Biochemist: The target is the bacterial sulfurtransferase TusA: MTTPIAEHQTLDTSDTLCPLPVIAAKQATDKLARGQVLKVIATDPGSKADIPSWARSAGHTLLKWEVQGKKFVFWVQKG

The starting design is an 82-residue minibinder: SPEDYENSLQGNVRRTKRLMIRAFEKVAKNGGKVDIDAIVRMFKRELGLEYEEGYIILRRSLRRHFKKYSARELVKMFEKAQ

Structure prediction before any mutation:
């Protein structure tokens, strides 16, 4: 049984190439309040390393990530 | 306004994409010689980011790209990407 995560905002970076997904994700979280959750959708495989690394260094929490078809989906809680 | 916010966000992404293309074009013009530090310095000057992890990720992205593709291929790829 999985518990759905209630995101505050969804950011779709599909079909962009690295490092653009991280640039967009940082800008989106800059507009969020602490504790709010950003859902990031990406298709560039580099995002599997880049999104977690960015979230950690920015003081955010990666709650969960998973593969959905050809997409990588990340839930990042702003710290 | 929400419209101004969305335009600013997409503008920064679009600006970053253009800088990536410009960097790849310069490498192609320079016989394919890659100087990642020079590219990162250009990004620091043009974008003014005060975010060290962003530059670490930029360096990593550039290394991955140039490991797989020529500069001319990268120009075409980024021009076609969203």

How does it sit?

Structural biologist: All structures and outcomes here are computed, not measured. On binder helix 3, Ile57 meets target Val22, Asp50 and Trp54, and Ser61 rests against target Cys18 and Pro19. The binder's Arg60 and Arg64 form salt bridges with target Asp50, and its His65 hydrogen-bonds to the target's Cys18 backbone. Helix 1 runs along target Pro19, Leu20, Gln27 and Lys31, while helix 4 and the tail surround target Leu17.

Biochemist: What does E53F, in helix 3, do?

Structural biologist: Predicted affinity rises, making this the running best. Glutamate hydrogen-bonds to target Ser53 and touches Ser57; phenylalanine keeps only the latter contact. Binder Tyr51 also loses its hold on target Lys26 and Trp54, so the contacts don't explain the gain.

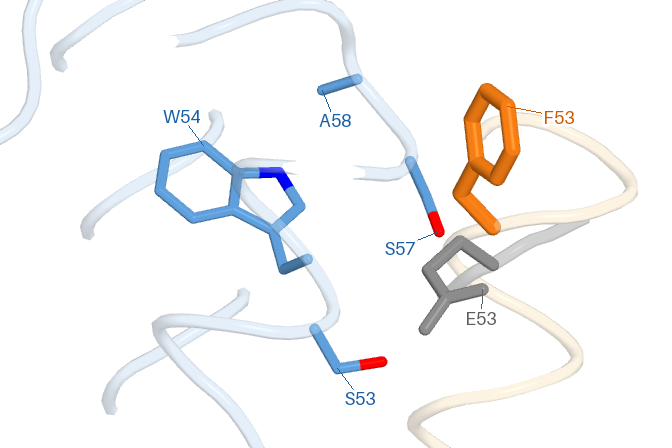
E53F, with the old side chain gray, the new one orange, and target Ser53, Trp54 and Ser57 blue. Throughout, dashed lines are the polar contacts of just the one model drawn; the text follows the consensus of the predictions, so the two can differ.

Biochemist: And V13S in helix 1, with R60I and S61V in helix 3?

Structural biologist: A large predicted loss. In the running best, Val13 touches target Leu20, Arg60 hydrogen-bonds to target Ser53, and Ser61 meets target Cys18 and Pro19. The variant cannot be placed reliably. Branched valine may crowd position 61, but no swap is isolated.

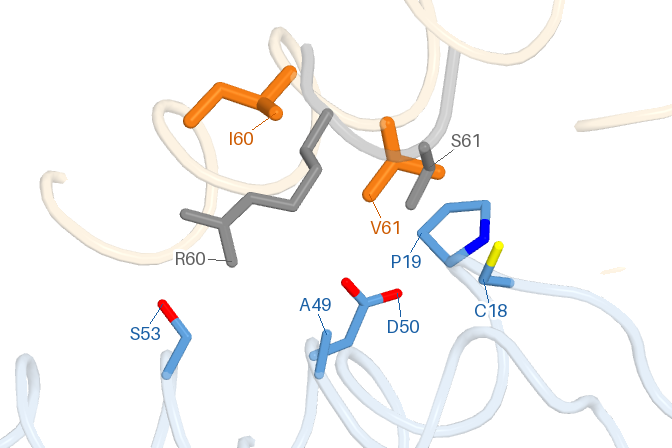
S61V and R60I, with target Cys18, Pro19, Asp50 and Ser53.

Biochemist: What about R60M, R64Q and H65E, all in helix 3?

Structural biologist: They come out far behind in the prediction, without a dependable binding mode. The original residues bond to target Ser53, Asp50 and the Cys18 backbone, respectively. Removing two positive charges and adding a negative one plausibly suits acidic Asp50 poorly.

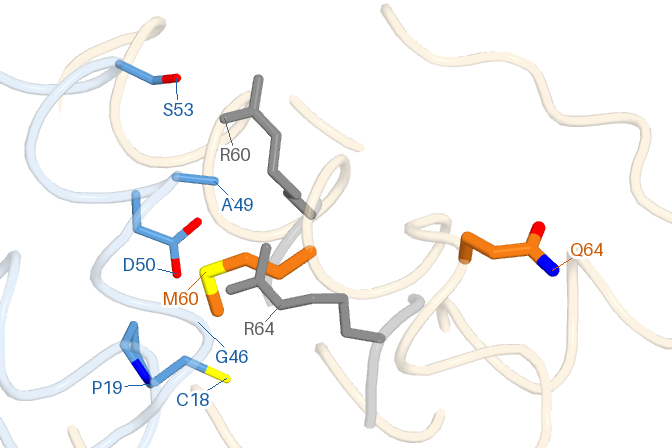
R60M and R64Q, with target Gly46, Asp50 and Ser53.

Biochemist: How do L9S, H65Y and A81K fare?

Structural biologist: Predicted affinity falls sharply, and the placement becomes uncertain. Beforehand, Leu9 in helix 1 contacts target Ala24 and Gln27, His65 bonds to target Cys18, and tail residue Ala81 touches target Leu17. Serine and lysine may spoil nonpolar packing, though blame can't be apportioned.

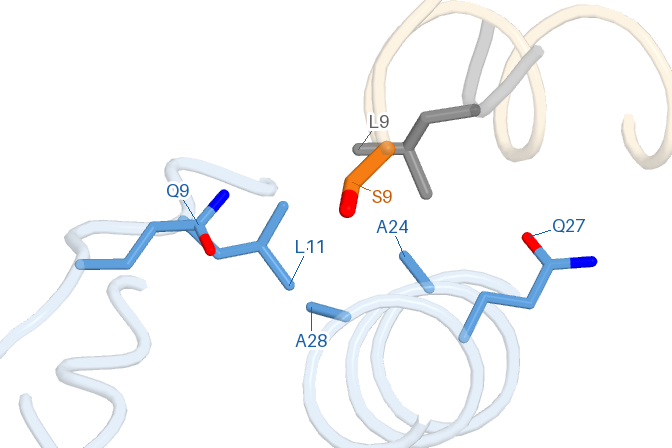
L9S, with target Leu11, Ala24 and Gln27.

Biochemist: And R60N alone?

Structural biologist: It is predicted to stabilize the complex and is carried forward. Asparagine gives up the hydrogen bond to target Ser53 and finds no lasting partner, while binder Arg64 gains contact with target Gly46. Perhaps the shorter neighbor lets Arg64 settle.

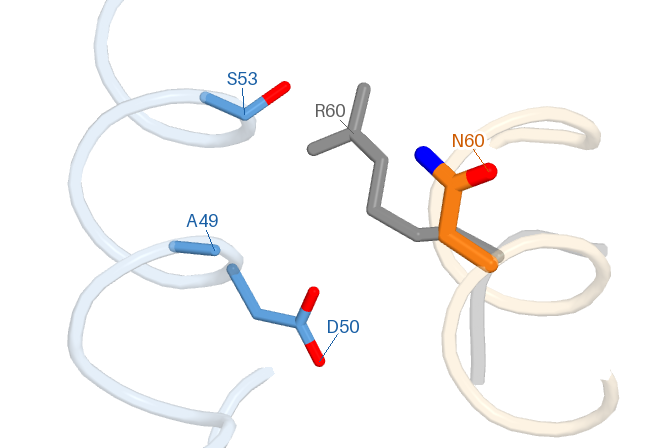
R60N, with target Ala49, Asp50 and Ser53.

Biochemist: What happens with T16I in helix 1, plus F53E and H65Y?

Structural biologist: The trial is inferior by the score. Isoleucine adds target Ile23 and Ala24 to threonine's Leu20 contact. Glu53 hydrogen-bonds to target Ser57, where Phe53 has no steady partner, and Tyr65 keeps the bond to target Cys18. However, the binder shifts and its Ser61 leaves target Cys18 and Pro19, which may outweigh the additions.

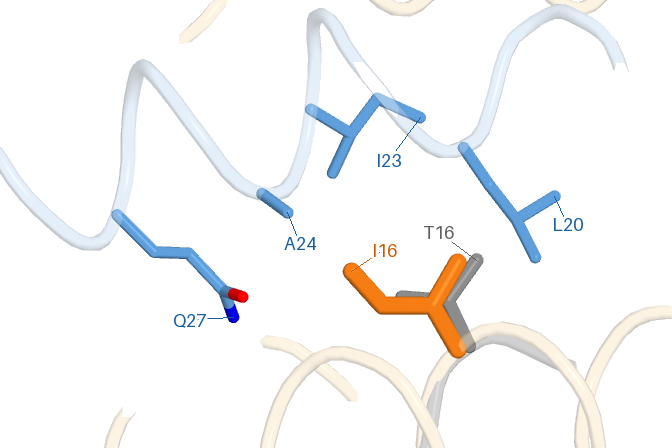
T16I, with target Leu20, Ile23 and Ala24 and the old binder overlaid on the new pose.

Biochemist: What about Q82W, at the tail's tip?

Structural biologist: It is predicted to destabilize the complex greatly. Glutamine lies against target Asp15, and their backbones share a hydrogen bond. Tryptophan instead touches target Thr13 and Thr16, suggesting that its bulky ring pulls the tail out of register.

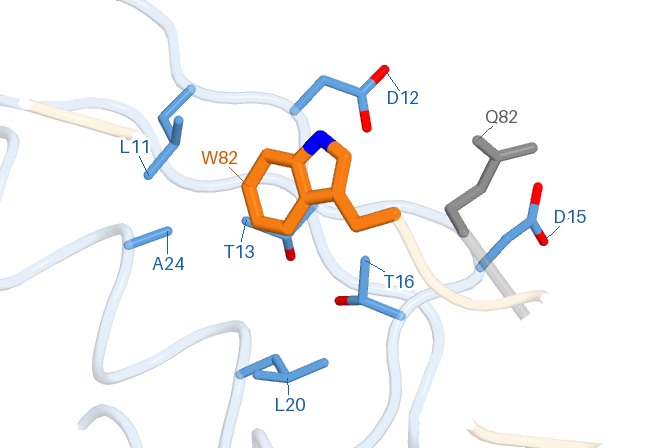
Q82W, with target Thr13, Asp15 and Thr16.

Biochemist: And L58H, S61H and R64K, along helix 3?

Structural biologist: A heavy predicted loss, with no trustworthy placement. In the running best, Leu58 and Ser61 cover target Pro19, and Ser61 and Arg64 bond to target Asp50. Histidines may be too bulky or polar here, while lysine retains the charge but lacks arginine's forked hydrogen-bonding group.

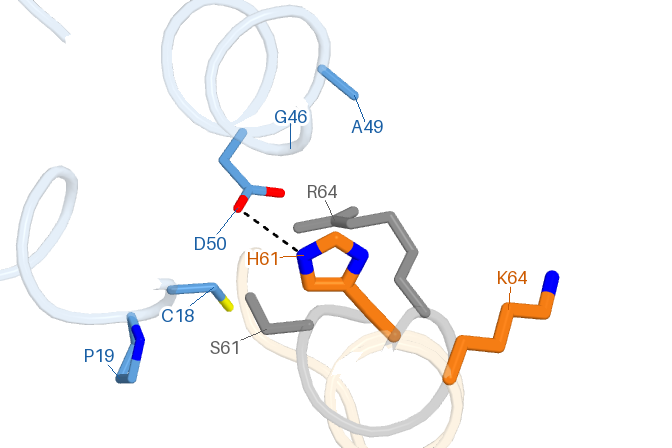
S61H and R64K, with target Cys18, Pro19 and Asp50.

Biochemist: How about Y5A and K17R in helix 1, with I57R?

Structural biologist: Predicted affinity falls steeply, and the new contacts can't be trusted. Before the swaps, Tyr5 meets target Lys31, Lys17 meets target Leu20, and Ile57 meets target Val22, Asp50 and Trp54. Putting a charge into that last, largely nonpolar patch is one possible cause.

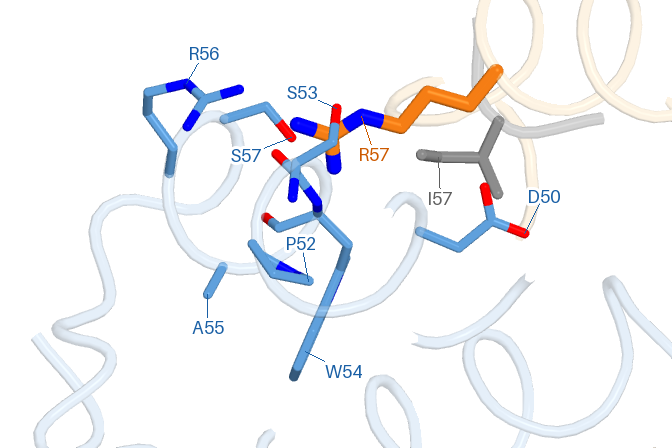
I57R, with target Asp50, Ser53 and Trp54 and the variant overlaid on the earlier pose.

Biochemist: What do V13L, Y51F and S61A do?

Structural biologist: They come out ahead in the prediction and join the running best. Leu13 extends valine's contact with target Ala24 to Leu20 and Ile23. In helix 3, Phe51 meets target Ile23, whereas tyrosine only grazes target Lys26. Ala61 loses serine's bond to target Asp50 but stays against Cys18 and Pro19. Better nonpolar packing probably helps, though no single swap can be credited.

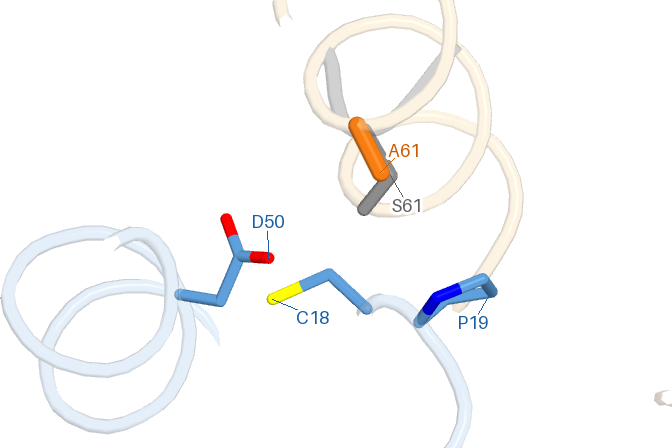
S61A, with target Cys18, Pro19 and Asp50.

Biochemist: And P2L and F24L in helix 1, with I36L in helix 2?

Structural biologist: Far inferior by the score. None of the original residues steadily contacts the target, and afterward Leu2 merely brushes target Gln9. Binder Asn12 loses its hydrogen bond to target Gln27. Altered packing within the binder could be responsible, but direct contacts explain little.

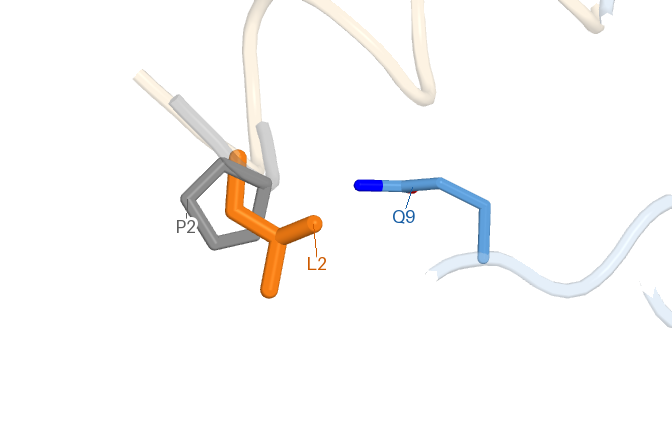
P2L, with target Gln9 and the old binder overlaid on the new pose.

Biochemist: What about F78H, in helix 4?

Structural biologist: Predicted affinity falls a long way. Both rings touch target Leu17, but the binder shifts, and its Leu9 and Asn12 leave target Gln27. The more polar histidine is presumably a poorer partner for leucine.

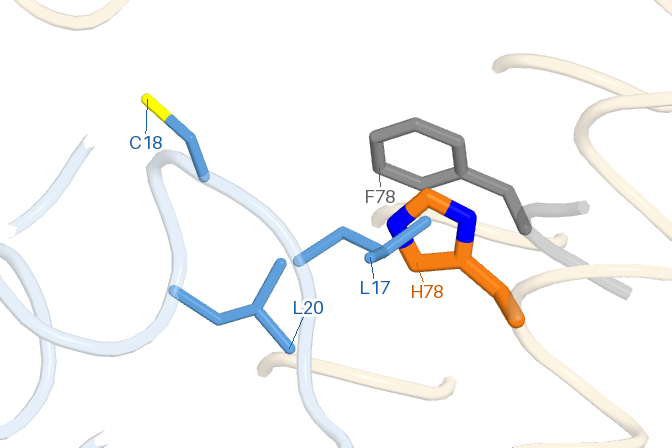
F78H, with target Leu17, Cys18 and Leu20.

Biochemist: And R64M, A81L and Q82M?

Structural biologist: They come out far behind in the prediction. Met64 forfeits arginine's contact with target Gly46 and salt bridge to Asp50. Leu81 keeps target Leu17 and adds Thr16, while Met82 abandons target Asp15 for that same threonine. The added packing apparently cannot replace the polar links.

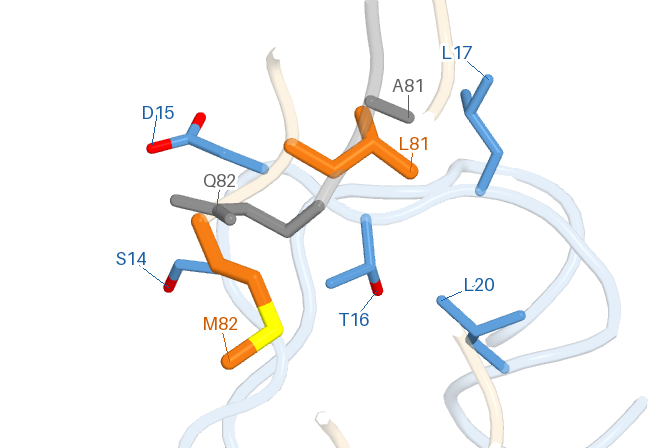
Q82M and A81L, with target Asp15, Thr16 and Leu17.

Biochemist: What does A61F do alone?

Structural biologist: It is predicted to destabilize the complex severely. Alanine fits against target Cys18 and Pro19; phenylalanine keeps only Cys18, and the binder moves. The space seems too tight for a ring.

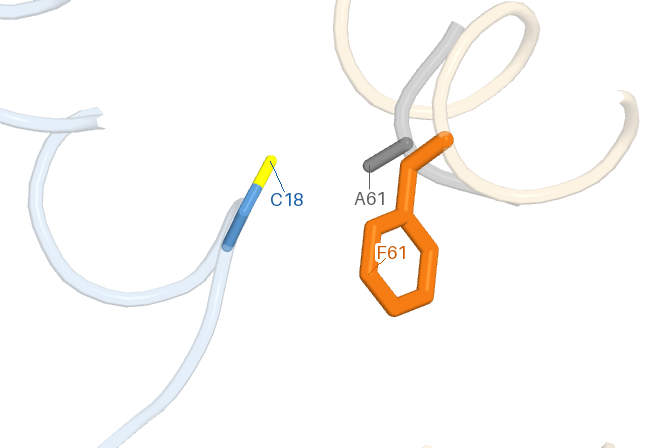
A61F, with target Cys18 and the old binder overlaid on the new pose.

Biochemist: How about V40A in helix 2, with G54A and F66L in helix 3?

Structural biologist: A predicted gain, and the new running best. None of these positions holds a target contact before or after. Elsewhere, binder Phe43 gains target Ile23, Leu13 gains target Thr16, Leu9 trades target Ala24 and Gln27 for Leu11, and binder Tyr5 leaves target Lys31. The effect looks indirect, perhaps through repacking or alanine's greater helix preference over glycine.

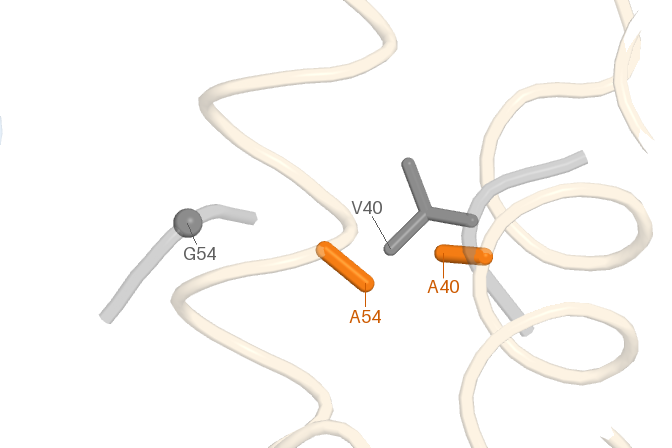
V40A and G54A, with the old binder overlaid on the new pose and no target residue near enough to draw.

Biochemist: And A61V, R64N and Q82L?

Structural biologist: A large predicted loss. Val61 retains target Cys18 and Pro19, and Leu82 keeps the backbone bond to target Asp15 while leaning onto target Thr16. Asn64 loses target Gly46 and Asp50. The missing salt bridge is a likely cause, though valine's bulk may contribute.

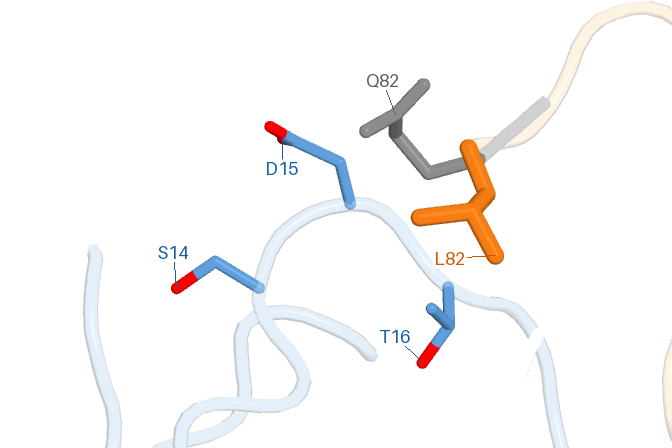
Q82L, with target Ser14, Asp15 and Thr16.

Biochemist: Which design is best overall?

Structural biologist: The one carrying E53F, R60N, V13L, Y51F, S61A, V40A, G54A and F66L. It comes out far ahead of the start in the prediction, with a confidently modelled interface: SPEDYENSLQGNLRRTKRLMIRAFEKVAKNGGKVDIDAIARMFKRELGLEFEFAYIILRNALRRHLKKYSARELVKMFEKAQ

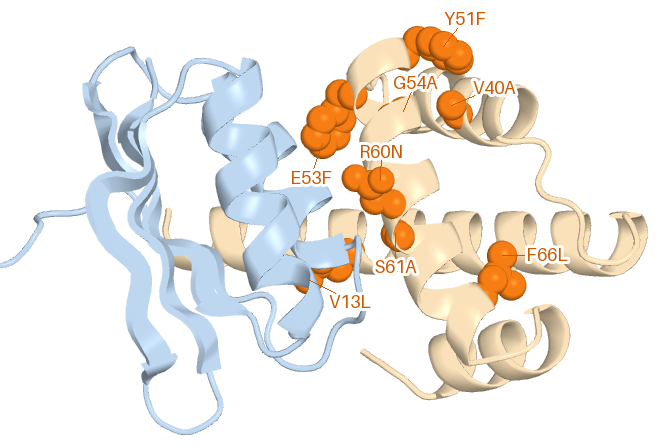
The final complex, with the target pale blue, the binder pale orange, and side chains changed from the start as orange spheres.

Biochemist: So what does this target want from a binder?

Structural biologist: The predictions favor a nonpolar center. Binder Phe53 covers target Val22, Ile23, Lys26 and Trp54; binder Ile57 meets target Pro19 and Val22; and binder Leu13 and Phe43 reach target Leu20 and Ile23, respectively. They favor a small residue, such as alanine, at position 61, and phenylalanine over histidine at 78, facing target Leu17.

Around that center, they favor keeping Arg64 paired with target Asp50, His65 with the target's Cys18 backbone, and Gln82 with the target's Asp15 backbone, although positions 64 and 65 never change alone. Position 60 needs no arginine. They disfavor bulky rings at 61 or 82 and, less certainly, charge at 57 or trading those polar links for extra hydrophobic contact.